# Reading an Acidic Site on Ferredoxin Through an Antibody's Mutations

One aspartate anchors this site: four residues of the antibody's heavy chain reach for it at once. The target is ferredoxin from Richelia, a small iron-sulfur protein that carries electrons. The structures and the effects on binding are all computed, presumably reasonable guesses and not measurements.

Target sequence: MSNINFINEKKEVVAATGANLRQKAIENGVGIYKIFGKMMNCSGCGQCGTCAVEILDGIENLSSPTEAENRLLRKKPANFRLACQTLVNGSVDVVTKP

Starting antibody, heavy then light variable domain: VH: QVQLLESGAELARPGASVKLSCKASGYSFTYYEMQWVRQRPGQGLEWIGAIDPENGDTRYSQKFKGKATLTADTSSSTASMQLSSLASEDSAVYYCARGVTLLKYWGQGTSVTVSS VL: DIQMTQSPSSLSASLGGKVTITCKANQDINKRIAWYQHKPGKGPRLLIYYADYLNSGISSRFSGSGSGRDYSFSISNLEPEDAATYYCLQYYDLPHTFGGGTKLEIK

Structure prediction before any mutation:
């Protein structure tokens, strides 16, 4: 089991290995979209950058970045991920709505 | 269990170069940048620069361009900083710190003393 | 470059008391501020990051607050071990820049 620490929300979520980060945030009432992203997001299909999060620790515990992430986040620091594209395999510190 | 172990104190003459090292353990070395910070005697902390060990990309504070050269060796999980053309102003304690944005883990510091 | 103005540069306080240190950035840094404790002969120790998030293993006597350009850091219930120099650091943009430091003495 892995701990997902949502820094902004001060909430610690327990997840099974391979859990989808977006799914776990939604299931636990953690908002990951800014206002426009709530209205215009792709429902987790990897077509938009509205579910971007910043990883402060535990990057090595996440699935490898997808092609969509490499494209959509190319101008962001290397510790940015798309929550919808990210599987959690260990403990991680996550900043939502960065 | 993350540990950054810095090399030992250096005594150098003006005009010389020194190479400081920072050996990382307890994490996947290429997943985080290594950053460098110094503190001169009686002064506060100054950011020097950062290196991404995955691709070798570097960033330098403008003050340290030409003075510091950052490298990383992924096979030994070691980041290094070379300080060139040493002057008395370069006498300081030099720290390595892990992080892309947040500097969460720090080394113990390496003292560099430049004297004639 | 982002400038961090840290106040005060030094202070003295009694055991069991409370102190507050401030940092003001010259632009919005969106809570990308960290607070460190630094003692001679050791590397800086991360206490607070993202303005108000307590680092793992750090006493809840340490706290942070703020947004935008204005940030505060407090230590309550002062202990002898709190004597140190404290720094803020913005990690919003490069170059990362530190406040000038606050030397805390426990009298």
């Amino acid at each position: 089991m892995s701990n997902i620490n949502f820094i902004n929300e001060k909430k610690e979520v327990v997840a099974a290995t391979g859990a989808n980060l977006r799914q776990k945030a939604i299931e636990n009432g953690v908002g990951i979209y800014k206002i426009f992203g709530k209205m215009m997001n792709c429902s987790g299909c990897g077509q938009c950058g509205t579910c971007a999060v910043e990883i402060l620790d535990g990057i090595e515990n996440l699935s490898s970045p997808t092609e969509a992430e490499n494209r959509l986040l190319r101008k962001k620091p290397a510790n940015f991920r798309l929550a919808c594209q990210t599987l959690v395999n260990g403990s991680v510190d996550v900043v939502t709505k960065p | 269990q993350v540990q950054l172990l810095e090399s030992g104190a250096e005594l150098a003459r003006p005009g010389a170069s020194v190479k400081l090292s920072c050996k990382a353990s307890g994490y996947s070395f290429t997943y985080y940048e290594m950053q460098w910070v110094r503190q001169r005697p009686g002064q506060g902390l100054e950011w020097i620069g950062a290196i991404d060990p995955e691709n070798g990309d570097t960033r330098y504070s403008q003050k340290f361009k030409g003075k510091a050269t950052l490298t990383a060796d992924t096979s030994s999980s070691t980041a290094s900083m070379q300080l060139s053309s040493l002057a008395s102003e370069d006498s300081a304690v030099y720290y390595c710190a892990r992080g892309v944005t947040l500097l969460k883990y720090w080394g113990q510091g390496t003292s560099v003393t430049v004297s004639s | 470059d982002i400038q961090m103005t840290q106040s005060p540069s030094s202070l003295s306080a009694s055991l069991g008391g409370k102190v507050t240190i401030t940092c003001k950035a010259n632009q919005d840094i969106n809570k990308r501020i960290a607070w460190y404790q630094h003692k001679p002969g050791k590397g800086p120790r991360l206490l607070i990051y993202y303005a108000d998030y307590l680092n793992s293993g750090i006493s809840s006597r340490f706290s942070g607050s703020g947004s935008g350009r204005d940030y505060s850091f407090s230590i309550s219930n002062l202990e002898p071990e709190d004597a140190a120099t404290y720094y803020c650091l913005q990690y919003y943009d490069l170059p990362h820049t530190f406040g000038g430091g606050t030397k805390l003495e426990i009298k």

Numbering runs sequentially along each chain. The aspartate is target Asp57, touched by heavy Tyr32, Arg98, Lys104 and Tyr105. Acidic Glu54, Glu60 and Asp93 lie in the same site, while Ile7, Leu56, Ile59 and Val95 offer greasy surface. Each variant below is compared with the parent, the best design so far. Try guessing each result before reading it.

## Heavy CDR-H3 beside Glu54 and Asp57

The first variant is heavy T101E + heavy Y105Q. In the parent, Thr101 hydrogen-bonds to target Glu54 and Asn79, and Tyr105 to Asp57. With the parent as the baseline, the pair is predicted to lower affinity for the target by a wide margin. The model settles on no reliable pose, so new contacts can't be read. A likely reason is repulsion between the new glutamate and Glu54.

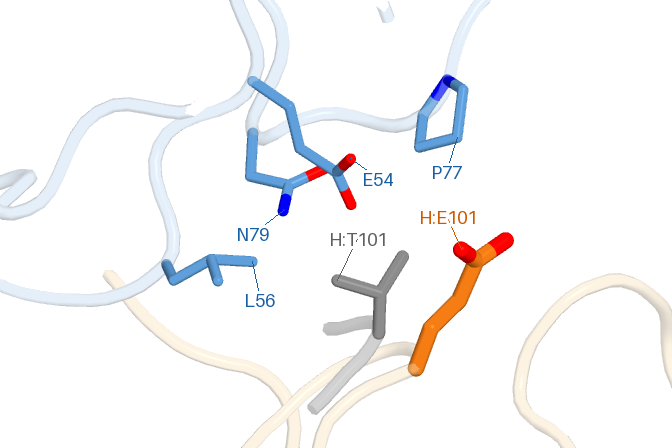
Heavy T101E laid onto the parent's pose, old side chain gray and new one orange, with target Glu54, Leu56, Pro77 and Asn79 in blue. Throughout, dashed lines are the polar contacts of just the one model drawn; only those that persist from model to model count as bonds in the text.

Next comes heavy Y105H + light Y50G + light D52N. Heavy Tyr105 bonds to Asp57; light Tyr50 packs against Ile7, Asn8 and Val95 and hydrogen-bonds to Asn8; light Asp52 only grazes Lys10. After these mutations, the predicted affinity is much lower, again without a trustworthy pose. Glycine has no side chain to cover Ile7 and Val95, which may contribute.

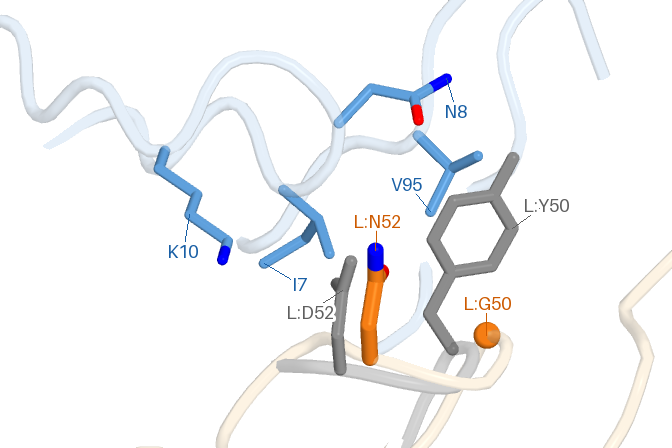
Light Y50G and D52N laid onto the parent's pose, near target Ile7, Asn8, Lys10 and Val95.

## Heavy CDR-H1 around Ile59 and Glu60

Heavy Y32N + heavy T101I + light Y50A reaches three contact positions. Tyr32 hydrogen-bonds to Asp57, Glu60 and the backbone of Gly58 and Ile59, and packs on Ile59. Thr101 and light Tyr50 make the contacts already described. This variant, compared with the parent, is predicted to reduce affinity strongly, and its pose is unresolved. Two aromatic rings disappear at once, a plausible cause.

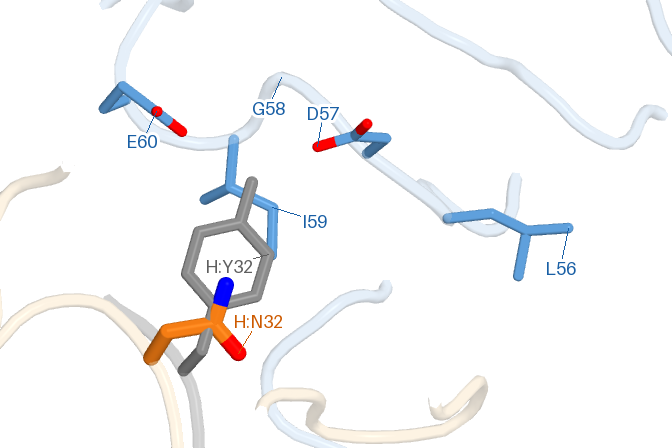
Heavy Y32N laid onto the parent's pose, with target Leu56, Asp57, Gly58, Ile59 and Glu60.

Heavy S28R + heavy L102M + light Y50K follows. Ser28 brushes Glu60, Leu102 packs on Leu56, and light Tyr50 covers Ile7 and its neighbors. Under these mutations, predicted affinity goes down sharply, and the model offers no dependable placement. Lysine probably suits the greasy surface of Ile7 and Val95 less well than an aromatic ring.

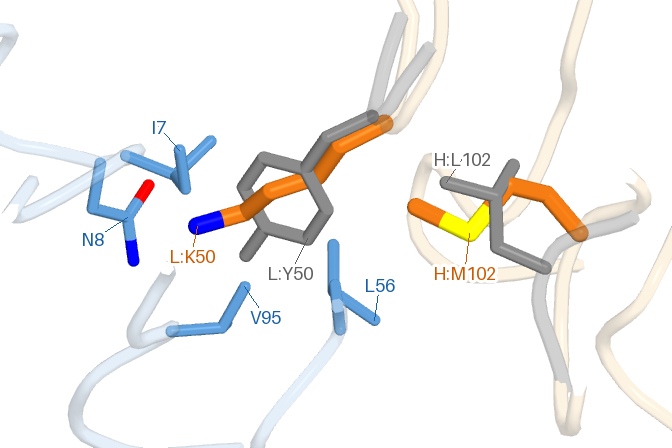
Light Y50K and heavy L102M laid onto the parent's pose, with target Ile7, Asn8, Leu56 and Val95.

Heavy Y32S + light Y53F returns to Tyr32, with its ring on Ile59 and its several hydrogen bonds, and adds light Tyr53, which packs on Ile7. The variant is predicted to lose much of its affinity, and its contacts are too uncertain to list. Serine is probably too small to replace the tyrosine ring; phenylalanine at light 53 at least keeps one.

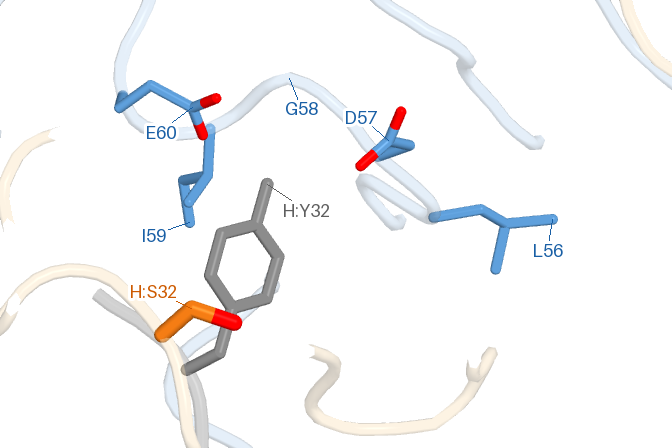
Heavy Y32S beside target Leu56, Asp57, Gly58, Ile59 and Glu60.

Heavy S28T + light H96S looks gentle. Ser28 brushes Glu60, and light His96 has no steady contact with the target. Relative to the parent, the pair makes the predicted interaction much weaker. No clear pose emerges, and the parent's contacts don't explain so large a drop.

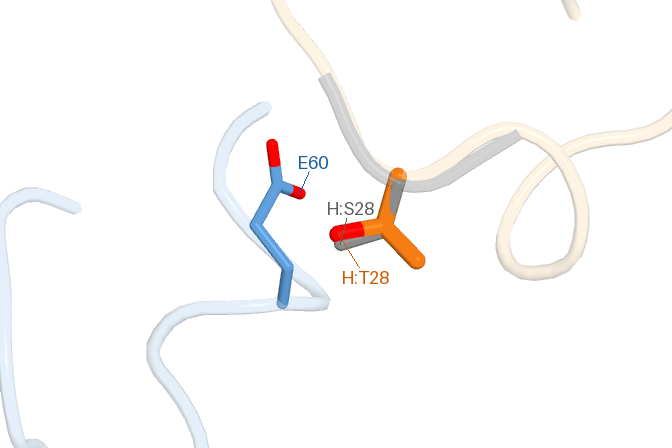
Heavy S28T beside target Glu60.

Heavy Y31F + heavy T101Y + light Y53F comes next. Tyr31 packs on Ile59 and Glu60, Thr101 bonds to Glu54 and Asn79, and light Tyr53 packs on Ile7. With the parent as the baseline, the trio is predicted to lower affinity, though less drastically than the variants above. The pose stays unclear; tyrosine's bulk at heavy 101 may crowd the site.

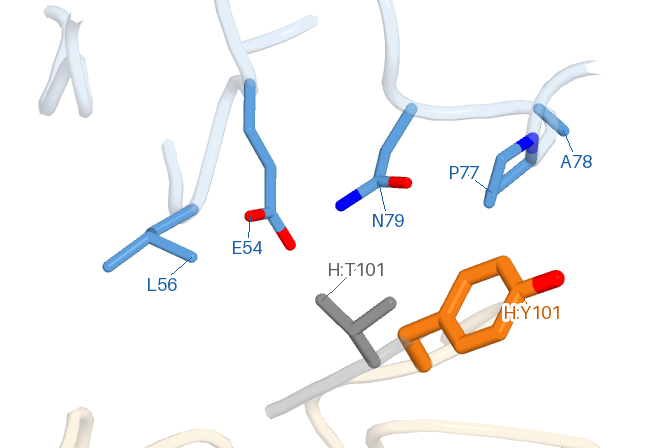
Heavy T101Y among target Glu54, Leu56, Pro77, Ala78 and Asn79.

## Asn79 and Glu54

Heavy V100I + light R32H changes both chains. Val100 packs on Asn79, and light Arg32 forms a salt bridge with Glu54. After these mutations, the predicted affinity is higher. Ile100 now packs on Ala78 as well as Asn79, and light His32 hydrogen-bonds to Glu54. Isoleucine's extra bulk plausibly widens the packing, but the two mutations are not separated. Both carry forward into the new parent.

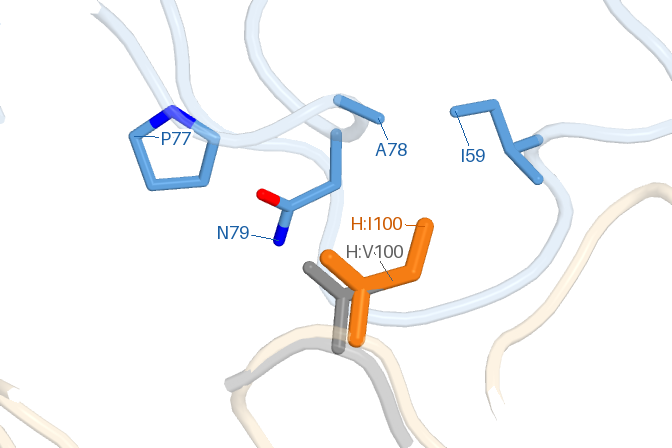
Heavy V100I with target Ile59, Pro77, Ala78 and Asn79.

## Aromatic rings from Glu60 to Leu56

Heavy Y27F + heavy Y31F + light N30D is tested on the new parent. Tyr27 grazes Glu60, Tyr31 packs on Ile59 and Glu60, and light Asn30 grazes Pro98. The variant, compared with the parent, is predicted to reduce affinity strongly. Its pose can't be trusted, and the old contacts give no clear reason, since both phenylalanines keep their rings.

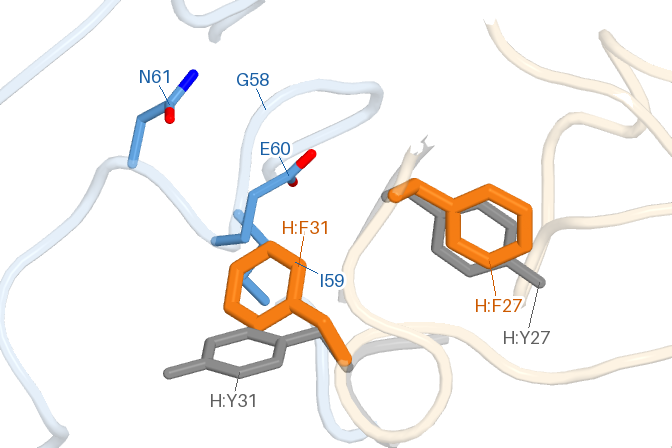
Heavy Y31F and Y27F laid onto the parent's pose, near target Gly58, Ile59, Glu60 and Asn61.

Heavy R98G + light Y50H removes heavy Arg98, which forms a salt bridge with Asp57, and replaces light Tyr50, which packs on Ile7, Asn8 and Val95. Under this pair, predicted affinity goes down sharply, with no settled pose. Losing a positive charge opposite Asp57 is a likely contributor.

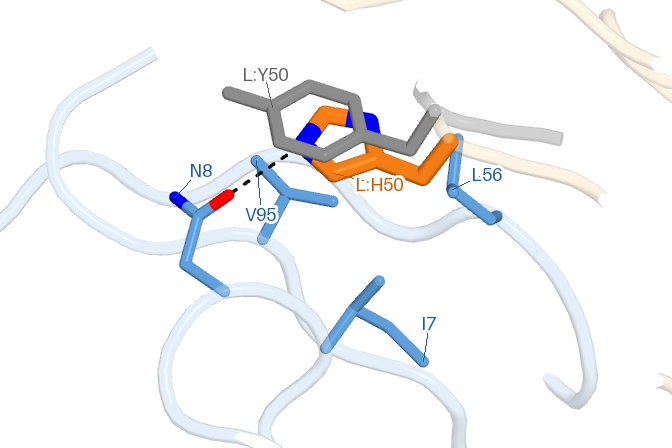
Light Y50H with target Ile7, Asn8, Leu56 and Val95.

Heavy Y27F + heavy Y31F + light Y91F brings back two familiar mutations with a different partner. Tyr27 grazes Glu60, Tyr31 packs on Ile59 and Glu60, and light Tyr91 grazes Leu56. This variant is predicted to gain affinity. All three phenylalanines keep those contacts. Elsewhere, light Tyr50 gains packing on Leu56 but loses Asn8, heavy Thr101 loses its bond to Glu54, and Leu102 leaves Leu56. Perhaps the removed hydroxyls, which made no listed hydrogen bonds, were costly to bury. All three mutations join the parent.

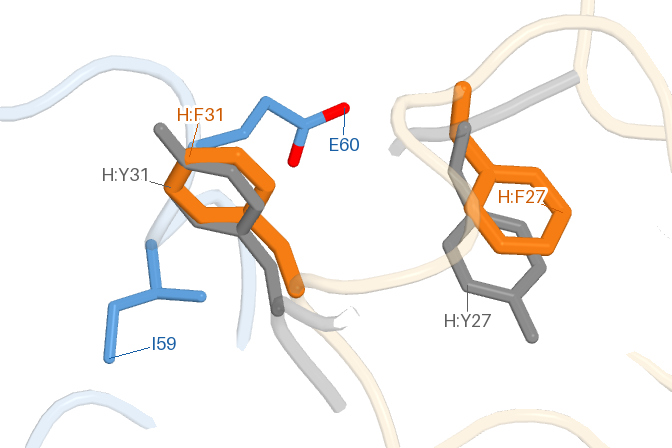
Heavy Y31F and Y27F beside target Ile59 and Glu60.

Heavy Y32S + light Y50F asks about two rings. Tyr32 hydrogen-bonds to Glu60 and to the backbone of Gly58 and Ile59, and packs on Ile59 and Glu60; light Tyr50 packs on Ile7, Leu56 and Val95. Relative to the parent, the pair makes the predicted interaction weaker. Phe50 keeps its packing, but Ser32 has no steady contact. Arg98 gains a salt bridge with Glu60 and light Tyr49 packs on Asp93, while Phe31 leaves Ile59 and Ile100 leaves Asn79. The emptied position 32 is the likelier culprit.

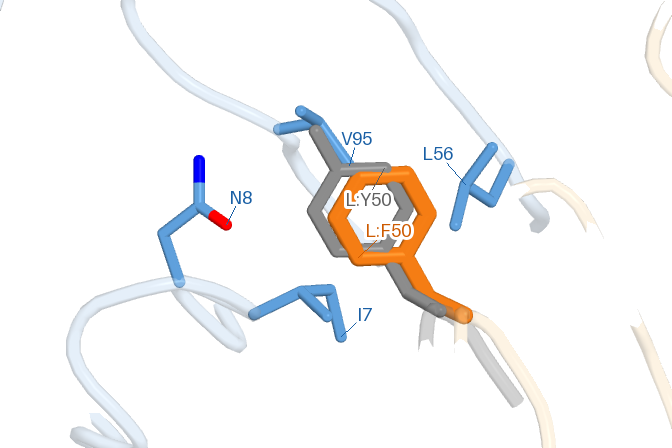
Light Y50F with target Ile7, Asn8, Leu56 and Val95.

Heavy Y32R + heavy T101F + light Y53A puts a positive charge where Tyr32 makes those same contacts. Thr101 now only grazes Glu54, Leu56 and Asn79, and light Tyr53 packs on Ile7 and Lys10. With the parent as the baseline, the trio is predicted to lower affinity greatly, with no reliable pose. Arginine's charge should suit Glu60, but it probably can't replace the ring on Ile59.

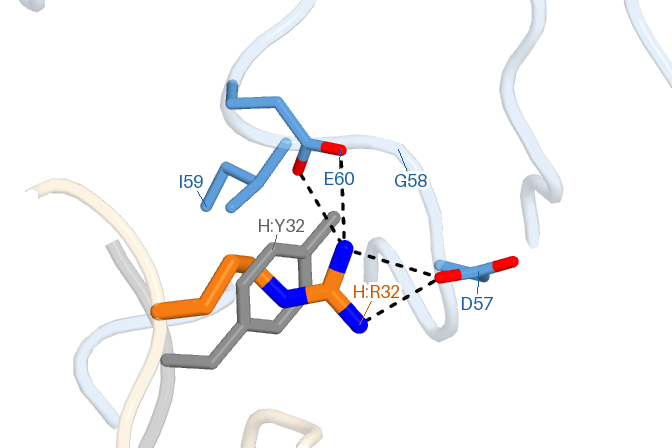
Heavy Y32R with target Asp57, Gly58, Ile59 and Glu60.

## Glu60 and the residues beyond contact

Heavy S28G + heavy E54K + light Y92E mostly works away from the contacts. Ser28 packs on Glu60 and hydrogen-bonds to it through its backbone; heavy Glu54 and light Tyr92 touch nothing steadily. After these mutations, the predicted affinity is much higher. Gly28 keeps the backbone bond, and Lys54 and light Glu92 still make no steady contact. Light Tyr49 gains packing on Asp93, the backbone of light Asp52 bonds to Lys10, and Phe31 loses Ile59. Lysine at heavy 54 may suit the acidic site better, though light Y92E shifts charge the other way. The three mutations enter the parent together.

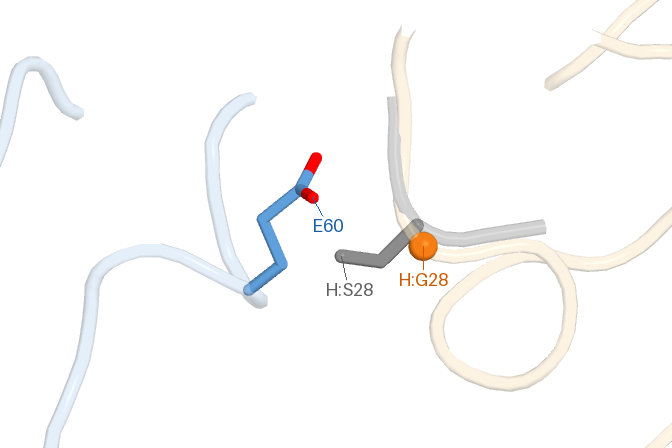
Heavy S28G beside target Glu60.

## Asp57 and Asp93

Heavy K54D + heavy K104M removes two lysines. Lys54 has no steady contact, while Lys104 packs on Asp57 and forms salt bridges with Asp57 and Asp93. The variant, compared with the parent, is predicted to reduce affinity strongly. Met104 still packs on Asp57, but both salt bridges are gone and the pose shifts. Light His32 loses its packing on Glu54, and light Asp52 its backbone bond to Lys10. The missing positive charge is a likely reason.

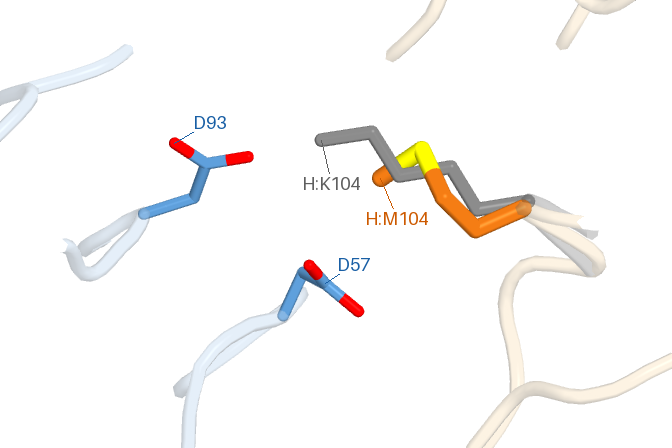
Heavy K104M with target Asp57 and Asp93.

## Lys10 and the light chain

Light Y50F + light D52E makes two conservative swaps. Tyr50 packs on Ile7, Leu56 and Val95; Asp52 packs on Lys10, forms a salt bridge with it, and adds a backbone hydrogen bond. Under these mutations, predicted affinity goes down sharply. Phe50 adds contact with Asn8, and Glu52 keeps the packing and salt bridge but loses the backbone bond, a possible contributor. Heavy Tyr32 gains a bond to Asp57, Thr101 one to Glu54, and Ile100 packing on Ala78. In exchange, Gly28 loses its bond to Glu60, Ile100 leaves Ile59, and light His32 stops packing on Glu54.

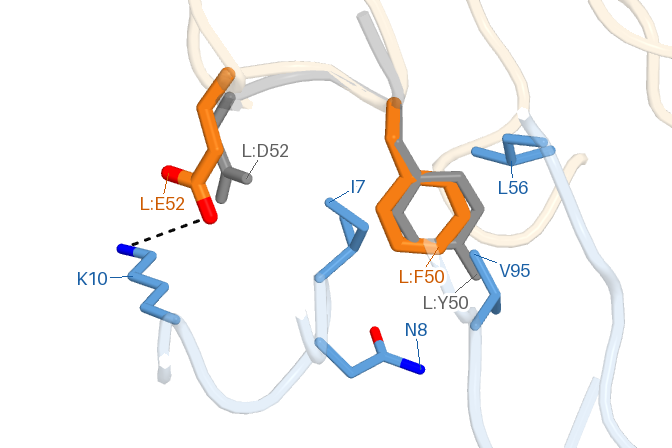
Light Y50F and D52E with target Ile7, Asn8, Lys10, Leu56 and Val95.

Light N30D + light A51G + light L94E alters three residues without steady target contacts. The variant is predicted to lose affinity, by a moderate amount. Asp30 grazes Pro98; Gly51 and Glu94 touch nothing steadily. The gains and losses elsewhere match those of the previous variant. These contacts don't show why the prediction falls.

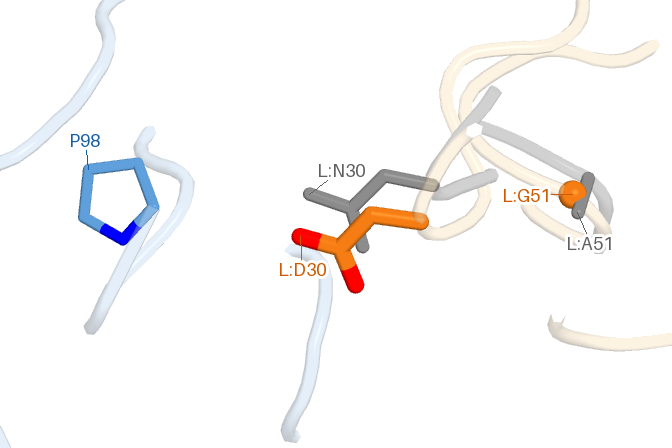
Light N30D and A51G near target Pro98.

## The best design

The parent that stands after all these comparisons carries heavy Y27F, S28G, Y31F, E54K and V100I, with light R32H, Y91F and Y92E. It is predicted to bind much more strongly than the starting antibody, with a confident modelled interface.

Best design, heavy then light variable domain: VH: QVQLLESGAELARPGASVKLSCKASGFGFTFYEMQWVRQRPGQGLEWIGAIDPKNGDTRYSQKFKGKATLTADTSSSTASMQLSSLASEDSAVYYCARGITLLKYWGQGTSVTVSS VL: DIQMTQSPSSLSASLGGKVTITCKANQDINKHIAWYQHKPGKGPRLLIYYADYLNSGISSRFSGSGSGRDYSFSISNLEPEDAATYYCLQFEDLPHTFGGGTKLEIK

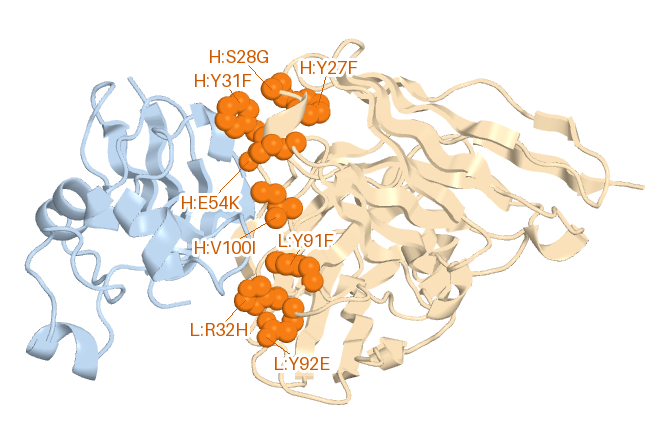
The whole complex, target pale blue and antibody pale orange, with side chains that differ from the start as orange spheres.

## What this target wants from a binder

The predictions favor positive charge facing the acids: heavy Lys104 for Asp57 and Asp93, and heavy Arg98 for Asp57. Variants that remove either fall sharply, though always with a partner mutation. Light 32 needn't be arginine; histidine, hydrogen-bonding to Glu54, appears in the best design.

Heavy 32 favors tyrosine, which combines a ring on Ile59 with hydrogen bonds. Asparagine, serine and arginine all appear only in weaker variants. Light 50 also favors tyrosine against Ile7, Leu56 and Val95; small, charged and histidine replacements fare badly, and even phenylalanine appears only in losing pairs. Light Tyr53 is best left alone on similar, unisolated evidence.

Heavy 31 accepts phenylalanine in the right company, and heavy 100 favors isoleucine. Threonine at heavy 101 outlasts glutamate, isoleucine, tyrosine and phenylalanine, so bulk or negative charge there looks risky. Heavy 28 favors glycine, whose backbone still meets Glu60. Light 52 favors aspartate for Lys10.

Residues beyond contact matter too: heavy E54K arrives with a large predicted gain, while light N30D appears only in weaker variants. Because mutations travel in groups, these remain leanings to test one at a time.